The target is a DUF3016 domain-containing protein from Thalassotalea.

Target sequence: MMQFISLLTFSGKRLTGVLMSVALATSLLASMQVSAASVQVEWREPDSYRDIHPAGRSHEQFRATTFTDLEHNFGKLAKSLPDNQLLKIVVRDLDLAGHVNMNSESPRRRFISSSYFPRMKFSYKLYDQSGHLIKAGGAYLKRPDFIASTAQEYKDKTLGYEKQMIDRWYAETFAPRDVK

Starting minibinder: DEYYVVEFDGANVSNEELEELFDEYLDAWDELSDASDSGDGDAAEAMEELFKKMDALAEKMEDAMRRRARRQ

Predicted complex (target, then binder):
Amino acid sequence: MMQFISLLTFSGKRLTGVLMSVALATSLLASMQVSAASVQVEWREPDSYRDIHPAGRSHEQFRATTFTDLEHNFGKLAKSLPDNQLLKIVVRDLDLAGHVNMNSESPRRRFISSSYFPRMKFSYKLYDQSGHLIKAGGAYLKRPDFIASTAQEYKDKTLGYEKQMIDRWYAETFAPRDVK
Amino acid sequence: DEYYVVEFDGANVSNEELEELFDEYLDAWDELSDASDSGDGDAAEAMEELFKKMDALAEKMEDAMRRRARRQ
């Protein structure tokens, strides 16, 4: 560590003393119209995702429904963030739980088995009200034990395996410990 | 849960140059995780090269932070 100490004496303790007298922790946030944090999701190159294959719907329709549902889940989670923050997510890969045999002519269905566990890769950036980056990272979520480890309430939901993976990541990354 | 996670304090990357370096770091991490999953016989060599690239990017970010600190 280089030592550059000589320039730090101008604003130190004199300003600290003044700042302690401004302990107006009760300073008022009057007239603030507060809205929940928002989420933006970019689905990067979805044609390259490992598995978002439809069973009985067109590829376009299934993709749109799937992305909308997962975006809604991210939006729900972001309600726990301080108001006026922005969470930007870039999804880089999605492998839905289960498998669809795309060579089968009919009927197609998504078969759930332990061999086809869900995976999701995304990056995220969290910004404060002023547009300053607060937190950023990348996550590659994999759940090989998803059949045994997924709660029944999630299994009853559309995309429940994927949603539980995301919800657990979010709780570990952003939410206070007492909301886990 | 098995997962690969990289996280940064936003204050360290709240700068245009640092954000660009961070985005390159994330792109390298993305490639590395793909190589890790592939099971390809060439994966070990590709992973080594990606680790070197990530180390170099981390060093550039560290250098940029040092330059920024001197201007303050």

All structures and binding effects described here come from computation, and only experiments could confirm them.

## Round 1: Leucine to isoleucine

What does L26I do in the binder's first helix? The variant is predicted to bind better and becomes the current lead. Both side chains rest against the target's Ser123, but the binder shifts, gaining contacts from its Tyr3, Glu19 and Met54 to the target's Glu172, Tyr127 and Leu8, respectively. Isoleucine branches closer to the backbone, which may seat the helix more favorably.

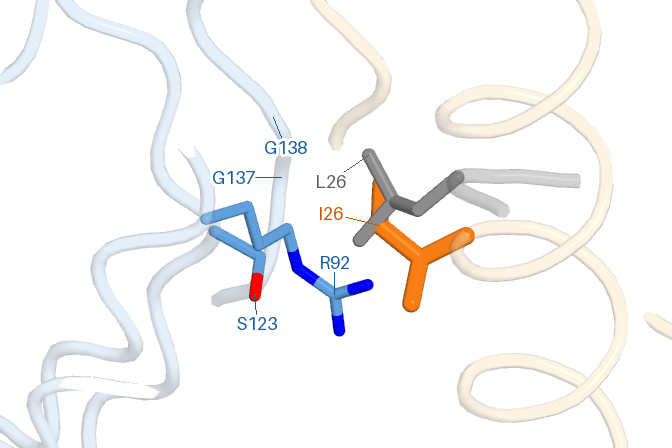
L26I, with the old side chain in gray, the new one in orange and the target's Arg92, Ser123, Gly137 and Gly138 in blue. The close-ups each come from a single predicted structure, whose polar contacts are dashed; the description keeps to bonds found in a majority of the models.

## Round 2: Around the strand

How does Y3D+V5K+G10A+N12G fare, in and around the binder's strand? It is predicted to bind better, and all four mutations are kept. Asp3 trades tyrosine's contacts with the target's Ala139 and Glu172 for a salt bridge to Arg143 and a hydrogen bond to the Lys142 backbone, though it sits near the like-charged Glu172. Lys5 pairs with that glutamate, where valine only grazed the target's Tyr124.

Ala10 and Gly12, replacing largely unengaged residues, form backbone hydrogen bonds with the target's Ile134 and Leu133. The binder's Tyr4 and Val6 do likewise with the target's Tyr140 and Gly138. Fuller strand pairing plausibly helps, but no single mutation can take the credit.

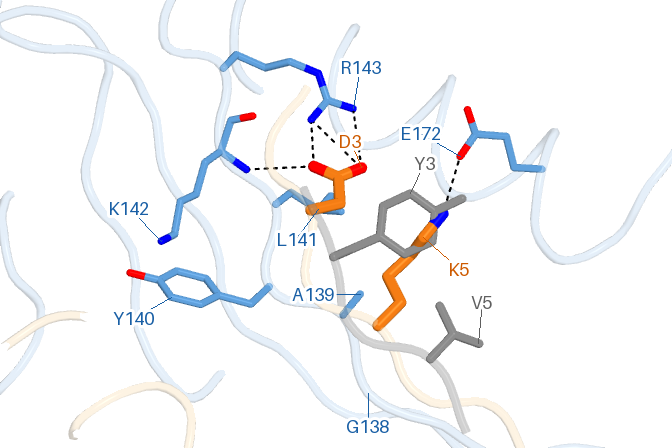
Y3D and V5K beside the target's Ala139, Leu141, Lys142, Arg143 and Glu172.

## Round 3: Two tyrosines

What if two glutamates turn aromatic, in E2Y+E7Y? Predicted binding is about the same, so the current lead stays. Tyr2 lies against the target's Lys142 and Pro144 just as glutamate did. Tyr7 gives up the salt bridge to the target's Lys135, but the binder's Asp9 picks one up, perhaps compensating.

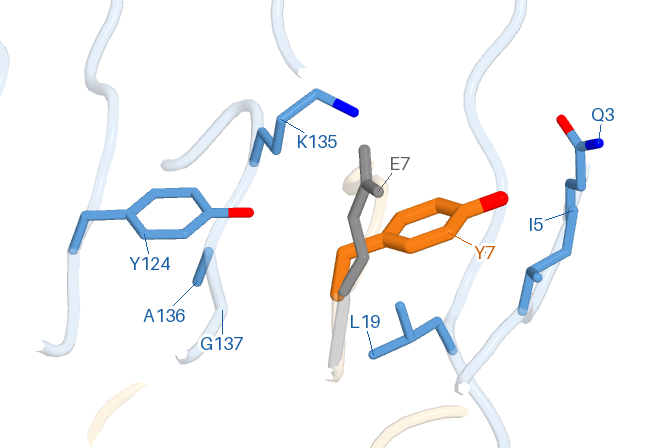
E7Y near the target's Tyr124, Lys135, Ala136 and Gly137, with the old binder laid onto the new pose.

## Round 4: Serine in the first helix

What comes of F22S? It is predicted to bind far worse and is dropped. The binder's Phe22 covers the target's Lys125, Ala136 and Gly137, a patch that serine hardly reaches. The binder shifts, and its Gly12 loses the backbone bond to the target's Leu133. Small target residues leave an exposed, flat surface that seems to suit a broad hydrophobic ring.

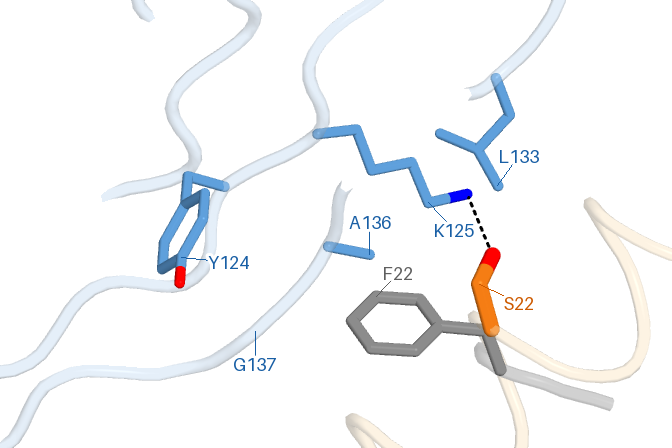
F22S with the target's Lys125, Leu133, Ala136 and Gly137.

## Round 5: Histidine in the strand

And V6H, within the binder's strand? This mutation is also predicted to bind far worse, leaving the current lead in place. His6 keeps the backbone hydrogen bond to the target's Gly138 but loses valine's snug contact with it, and the bond from the binder's Gly12 to the target's Leu133 disappears. Compact, hydrophobic valine favors strands and probably fits here better than a polar ring.

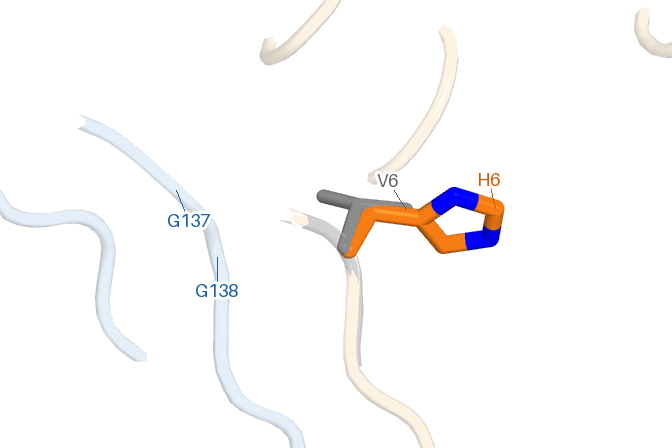
V6H next to the target's Gly137 and Gly138.

## Round 6: Replacing two aromatics

Where does F22L+W29Q take the first helix? The pair is predicted to bind far worse and is discarded. No reliable bound arrangement emerges, so the new contacts cannot be described. In the current lead, Phe22 and Trp29 together cover the target's Ala136 to Tyr140 stretch. Removing both rings likely strips away too much packing surface, though their shares cannot be separated.

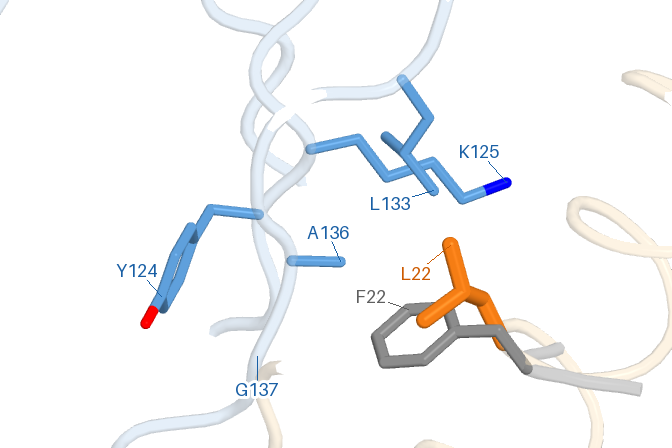
F22L near the target's Lys125, Ala136 and Gly137, with the variant laid onto the earlier design's pose.

## Round 7: The strand and its following loop

What happens with F8L+A11H? The design is predicted to bind better and takes over as the current lead. The binder's Leu8 retains phenylalanine's backbone bond to the target's Ala136 and now also nestles against that residue. His11 keeps alanine's backbone bond to the target's Ile134. A closer leucine fit is a plausible explanation, but the binder also shifts and neither mutation is tried alone.

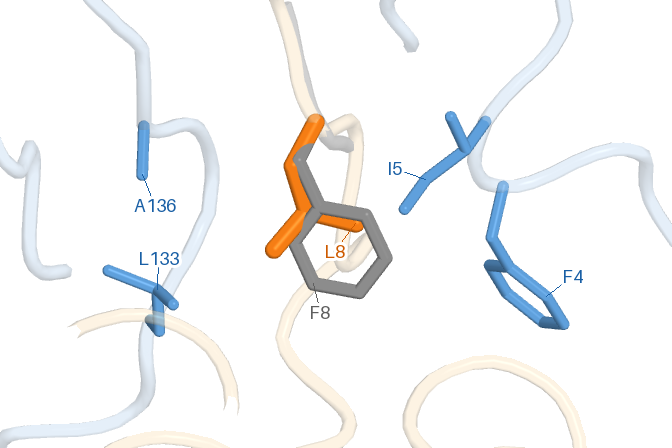
F8L with the target's Phe4, Ile5, Leu133 and Ala136, the old binder laid onto the new pose.

## Round 8: Moving a negative charge

How does E7V+M54D compare? It is predicted to bind worse and is not kept. Val7 still touches the target's Lys135 but cannot form glutamate's salt bridge. Position 54, in the binder's second helix, has no lasting target contact before or after. Since round 3 tolerates losing Glu7, the cost may partly come from aspartate unsettling that helix.

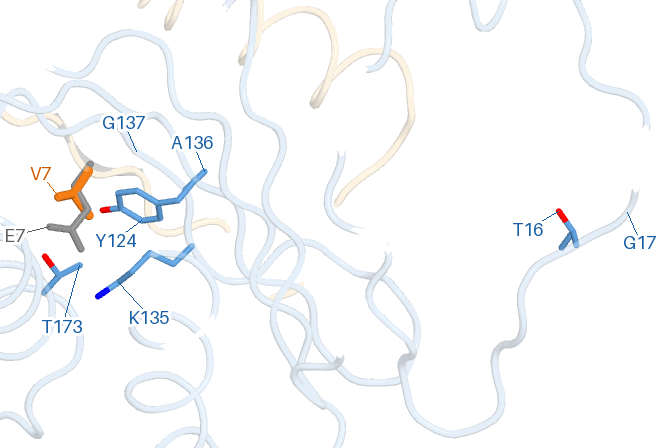
E7V beside the target's Tyr124, Lys135, Ala136 and Gly137.

## Round 9: Both ends of the binder

What is the effect of D3E+K5T+M54E+A58Y? This set is predicted to bind far worse, and the current lead stands. Glu3 keeps the salt bridge to the target's Arg143 but loses aspartate's hydrogen bond to the Lys142 backbone. Thr5 no longer pairs with the target's Glu172, which may leave the nearby Glu3 charge unbalanced. Glu54, like methionine, stays off the target, while Tyr58 newly reaches the target's Phe10. The penalty cannot be assigned to one mutation.

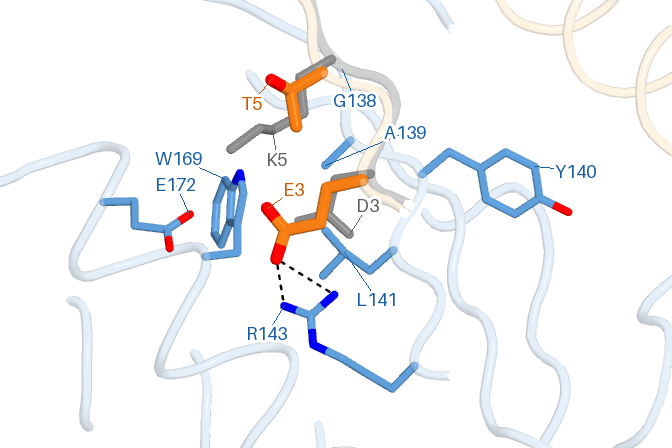
D3E and K5T with the target's Ala139, Leu141, Arg143 and Glu172.

## Round 10: Across both helices

What about E19K+I26T+S36E+R66K? The combination is set aside, as it is predicted to bind far worse. The binder's Glu19 forms a salt bridge with the target's Lys125 and a hydrogen bond with Tyr127; lysine loses both and brings a like charge toward Lys125. The smaller, more polar Thr26 loses the contact with the target's Ser123. Positions 36 and 66 have little or no target contact either way, making the first two mutations the likelier causes.

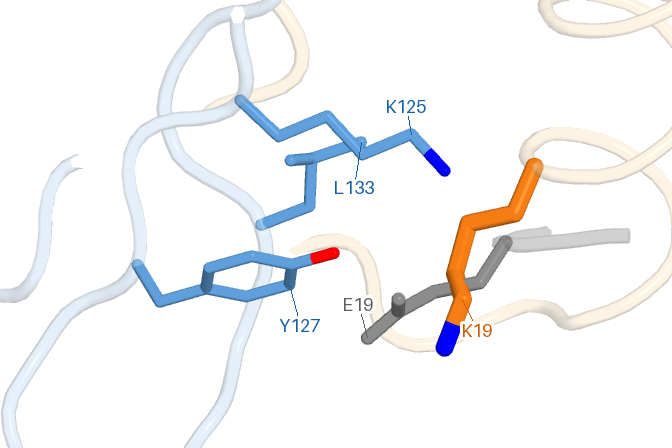
E19K near the target's Lys125, Tyr127 and Leu133.

## Round 11: Four hydrophobic positions

How does the binder respond to L8I+I26R+F51G+M65S? It is predicted to bind far worse, so none of these carries forward. The binder adopts a different pose, in which positions 8, 26 and 51 lose their respective partners on the target: Ala136, Ser123 and Phe10. Ser65 merely brushes the target, which methionine did not steadily touch. Arginine may be unwelcome near the target's basic residues, and glycine may destabilize the second helix.

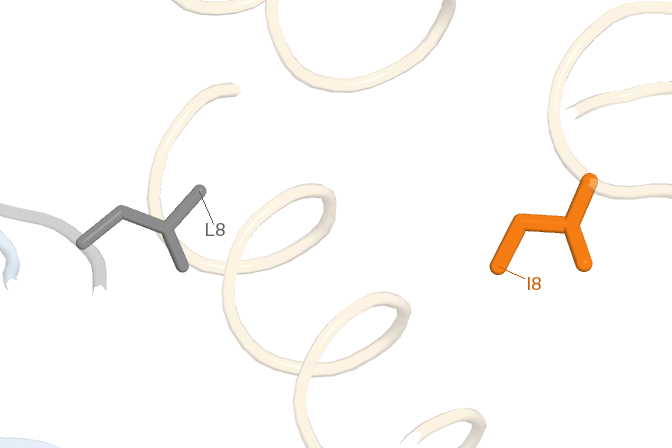
L8I, with the old binder laid onto the new pose and no target residues drawn.

## Round 12: A lysine and a smaller ring

What does S14K+W29F bring? It is predicted to bind better and becomes the current lead. Lys14 leans on the target's His132, whereas serine touched Leu133 and hydrogen-bonded to its backbone. Phe29 keeps tryptophan's contacts with the target's Gly138 and Ala139 but gives up Lys121 and Tyr140. These contacts do not readily explain the gain, though a smaller ring appears sufficient here.

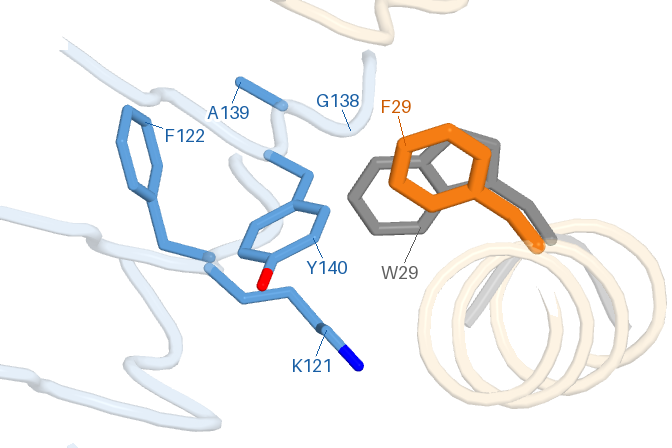
W29F with the target's Lys121, Gly138, Ala139 and Tyr140.

## Round 13: Alanine in the first helix

What follows from F22A? It is predicted to bind far worse, and Phe22 stays. Alanine makes no lasting contact with the target's Lys125, Ala136 or Gly137, and the binder's distant Asp37 loses its salt bridge to the target's Arg119. Alanine is nonpolar and favors helices, so together with round 4 this suggests that the ring's bulk matters.

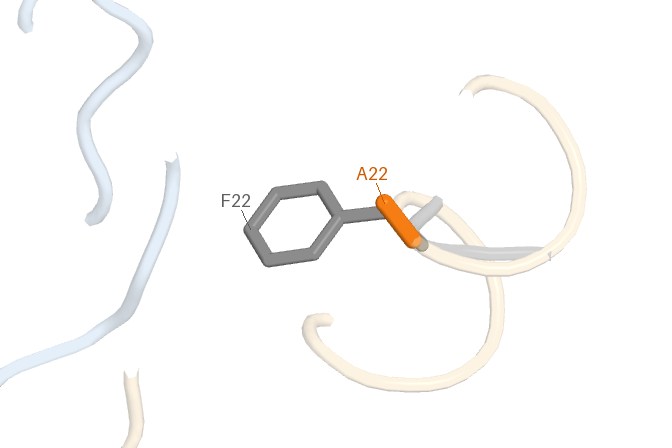
F22A, with the old binder laid onto the new pose and no target residues drawn.

## Round 14: Two charged positions

Does K5I+D37E change the picture? Predicted binding is essentially unchanged, and the current lead is retained. Ile5 still rests on the target's Ala139 but loses lysine's salt bridge to Glu172. Glu37 keeps aspartate's links to the target's Arg119, Lys142 and Tyr140, dropping the one to Arg50. Neither lost bridge appears essential in this setting, so Lys5's bridge alone is unlikely to explain rounds 2 and 9.

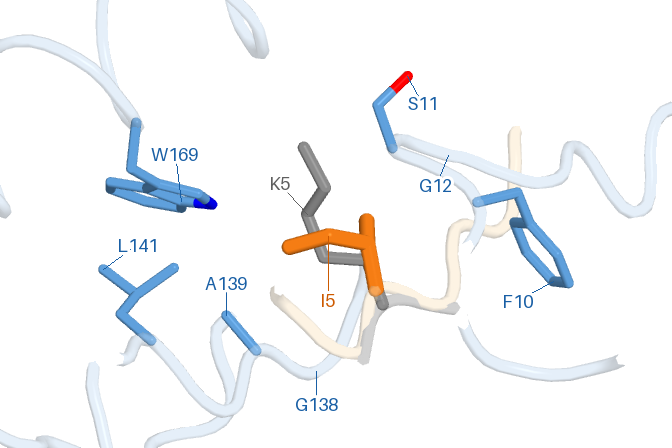
K5I near the target's Gly138, Ala139, Leu141 and Trp169, with the old binder laid onto the new pose.

## Round 15: A charge in each helix

How does Y25E+M61K turn out? It is predicted to bind far worse and goes no further. The binder's Tyr25 hydrogen-bonds to the target's Ser6, and its Met61 lies against the target's Leu8; neither charged replacement holds a contact. The binder's His11 also loses its backbone bond to the target's Ile134. Charges probably suit this largely nonpolar stretch near the target's N-terminus poorly.

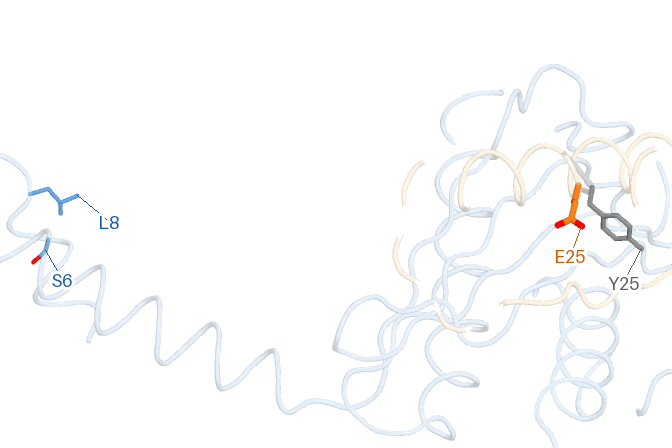
Y25E beside the target's Ser6 and Leu8.

## Round 16: Glutamate to aspartate

What does removing one methylene, in E19D, do? The variant is predicted to bind far worse, so Glu19 remains. Asp19 keeps the hydrogen bond to the target's Tyr127 and even gains a salt bridge to Lys125, but loses glutamate's contact with Leu133. The contacts alone hardly explain so large a penalty. Aspartate's shorter reach and weaker helix preference may contribute.

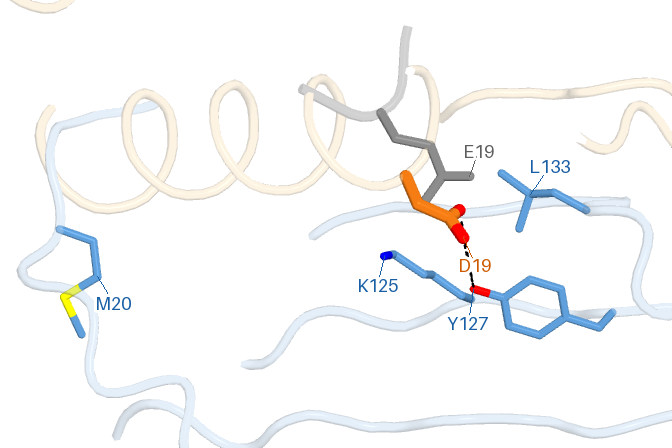
E19D with the target's Lys125, Tyr127 and Leu133.

## Round 17: Leucine in the loop

What results from K14L, in the loop before the first helix? It is predicted to bind worse, and Lys14 is kept. Both side chains touch the target's His132, and the binder's Val13 gains a backbone bond to the target's Leu133, so the contacts offer no clear reason. A polar side chain may simply suit this loop better.

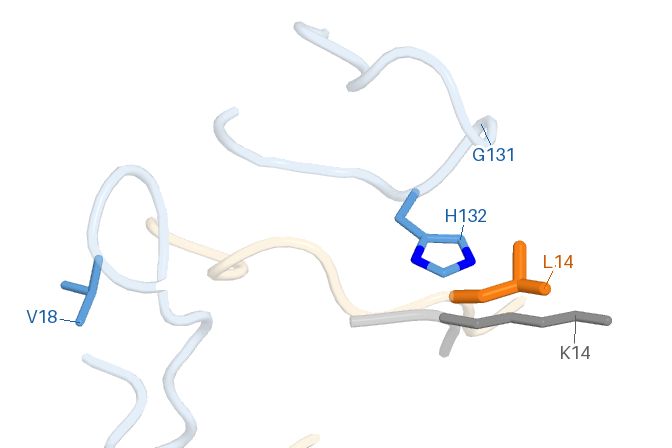
K14L near the target's Val18, Gly131 and His132.

## The resulting design

The best design comes from round 12. It carries Y3D+V5K+F8L+G10A+A11H+N12G+S14K+L26I+W29F and is predicted to bind far better than the starting minibinder, with a confidently modelled interface.

Final sequence: DEDYKVELDAHGVKNEELEELFDEYIDAFDELSDASDSGDGDAAEAMEELFKKMDALAEKMEDAMRRRARRQ

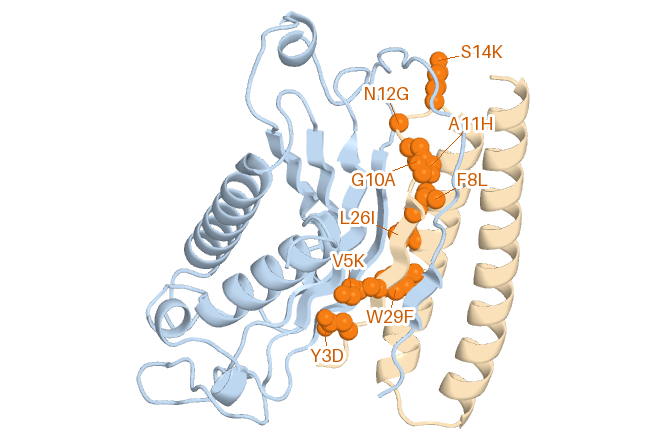
The whole final complex, with the target in pale blue, the binder in pale orange and side chains that differ from the start as orange spheres.

## What this target wants from a binder

The predictions favor a binder whose strand and following loop pair, backbone to backbone, along the target's Leu133 to Tyr140. Compact hydrophobic side chains suit this strand, notably the binder's Val6 and Leu8. The first helix covers the same surface with Phe22, the best-supported anchor, along with Ile26 and an aromatic ring at position 29.

Around this center, the favored designs meet the target's basic residues with acids. The binder's Asp3 pairs with the target's Arg143, while its Asp23, Asp27, Asp30, Asp34 and Asp37 face the target's Lys125, Arg92, Lys121, Arg119 and Lys142, although most of these pairs go untested. Glutamate is preferred at binder position 19 and lysine over leucine at 14, while positions 2, 5, 7 and 37 tolerate some substitutions.

The predictions argue against a small side chain at binder position 22, histidine at 6 and aspartate at 19. On the weaker evidence of combined mutations, they also discourage polar or charged replacements for the binder's Tyr25, Ile26, Phe51, Met54 and Met61.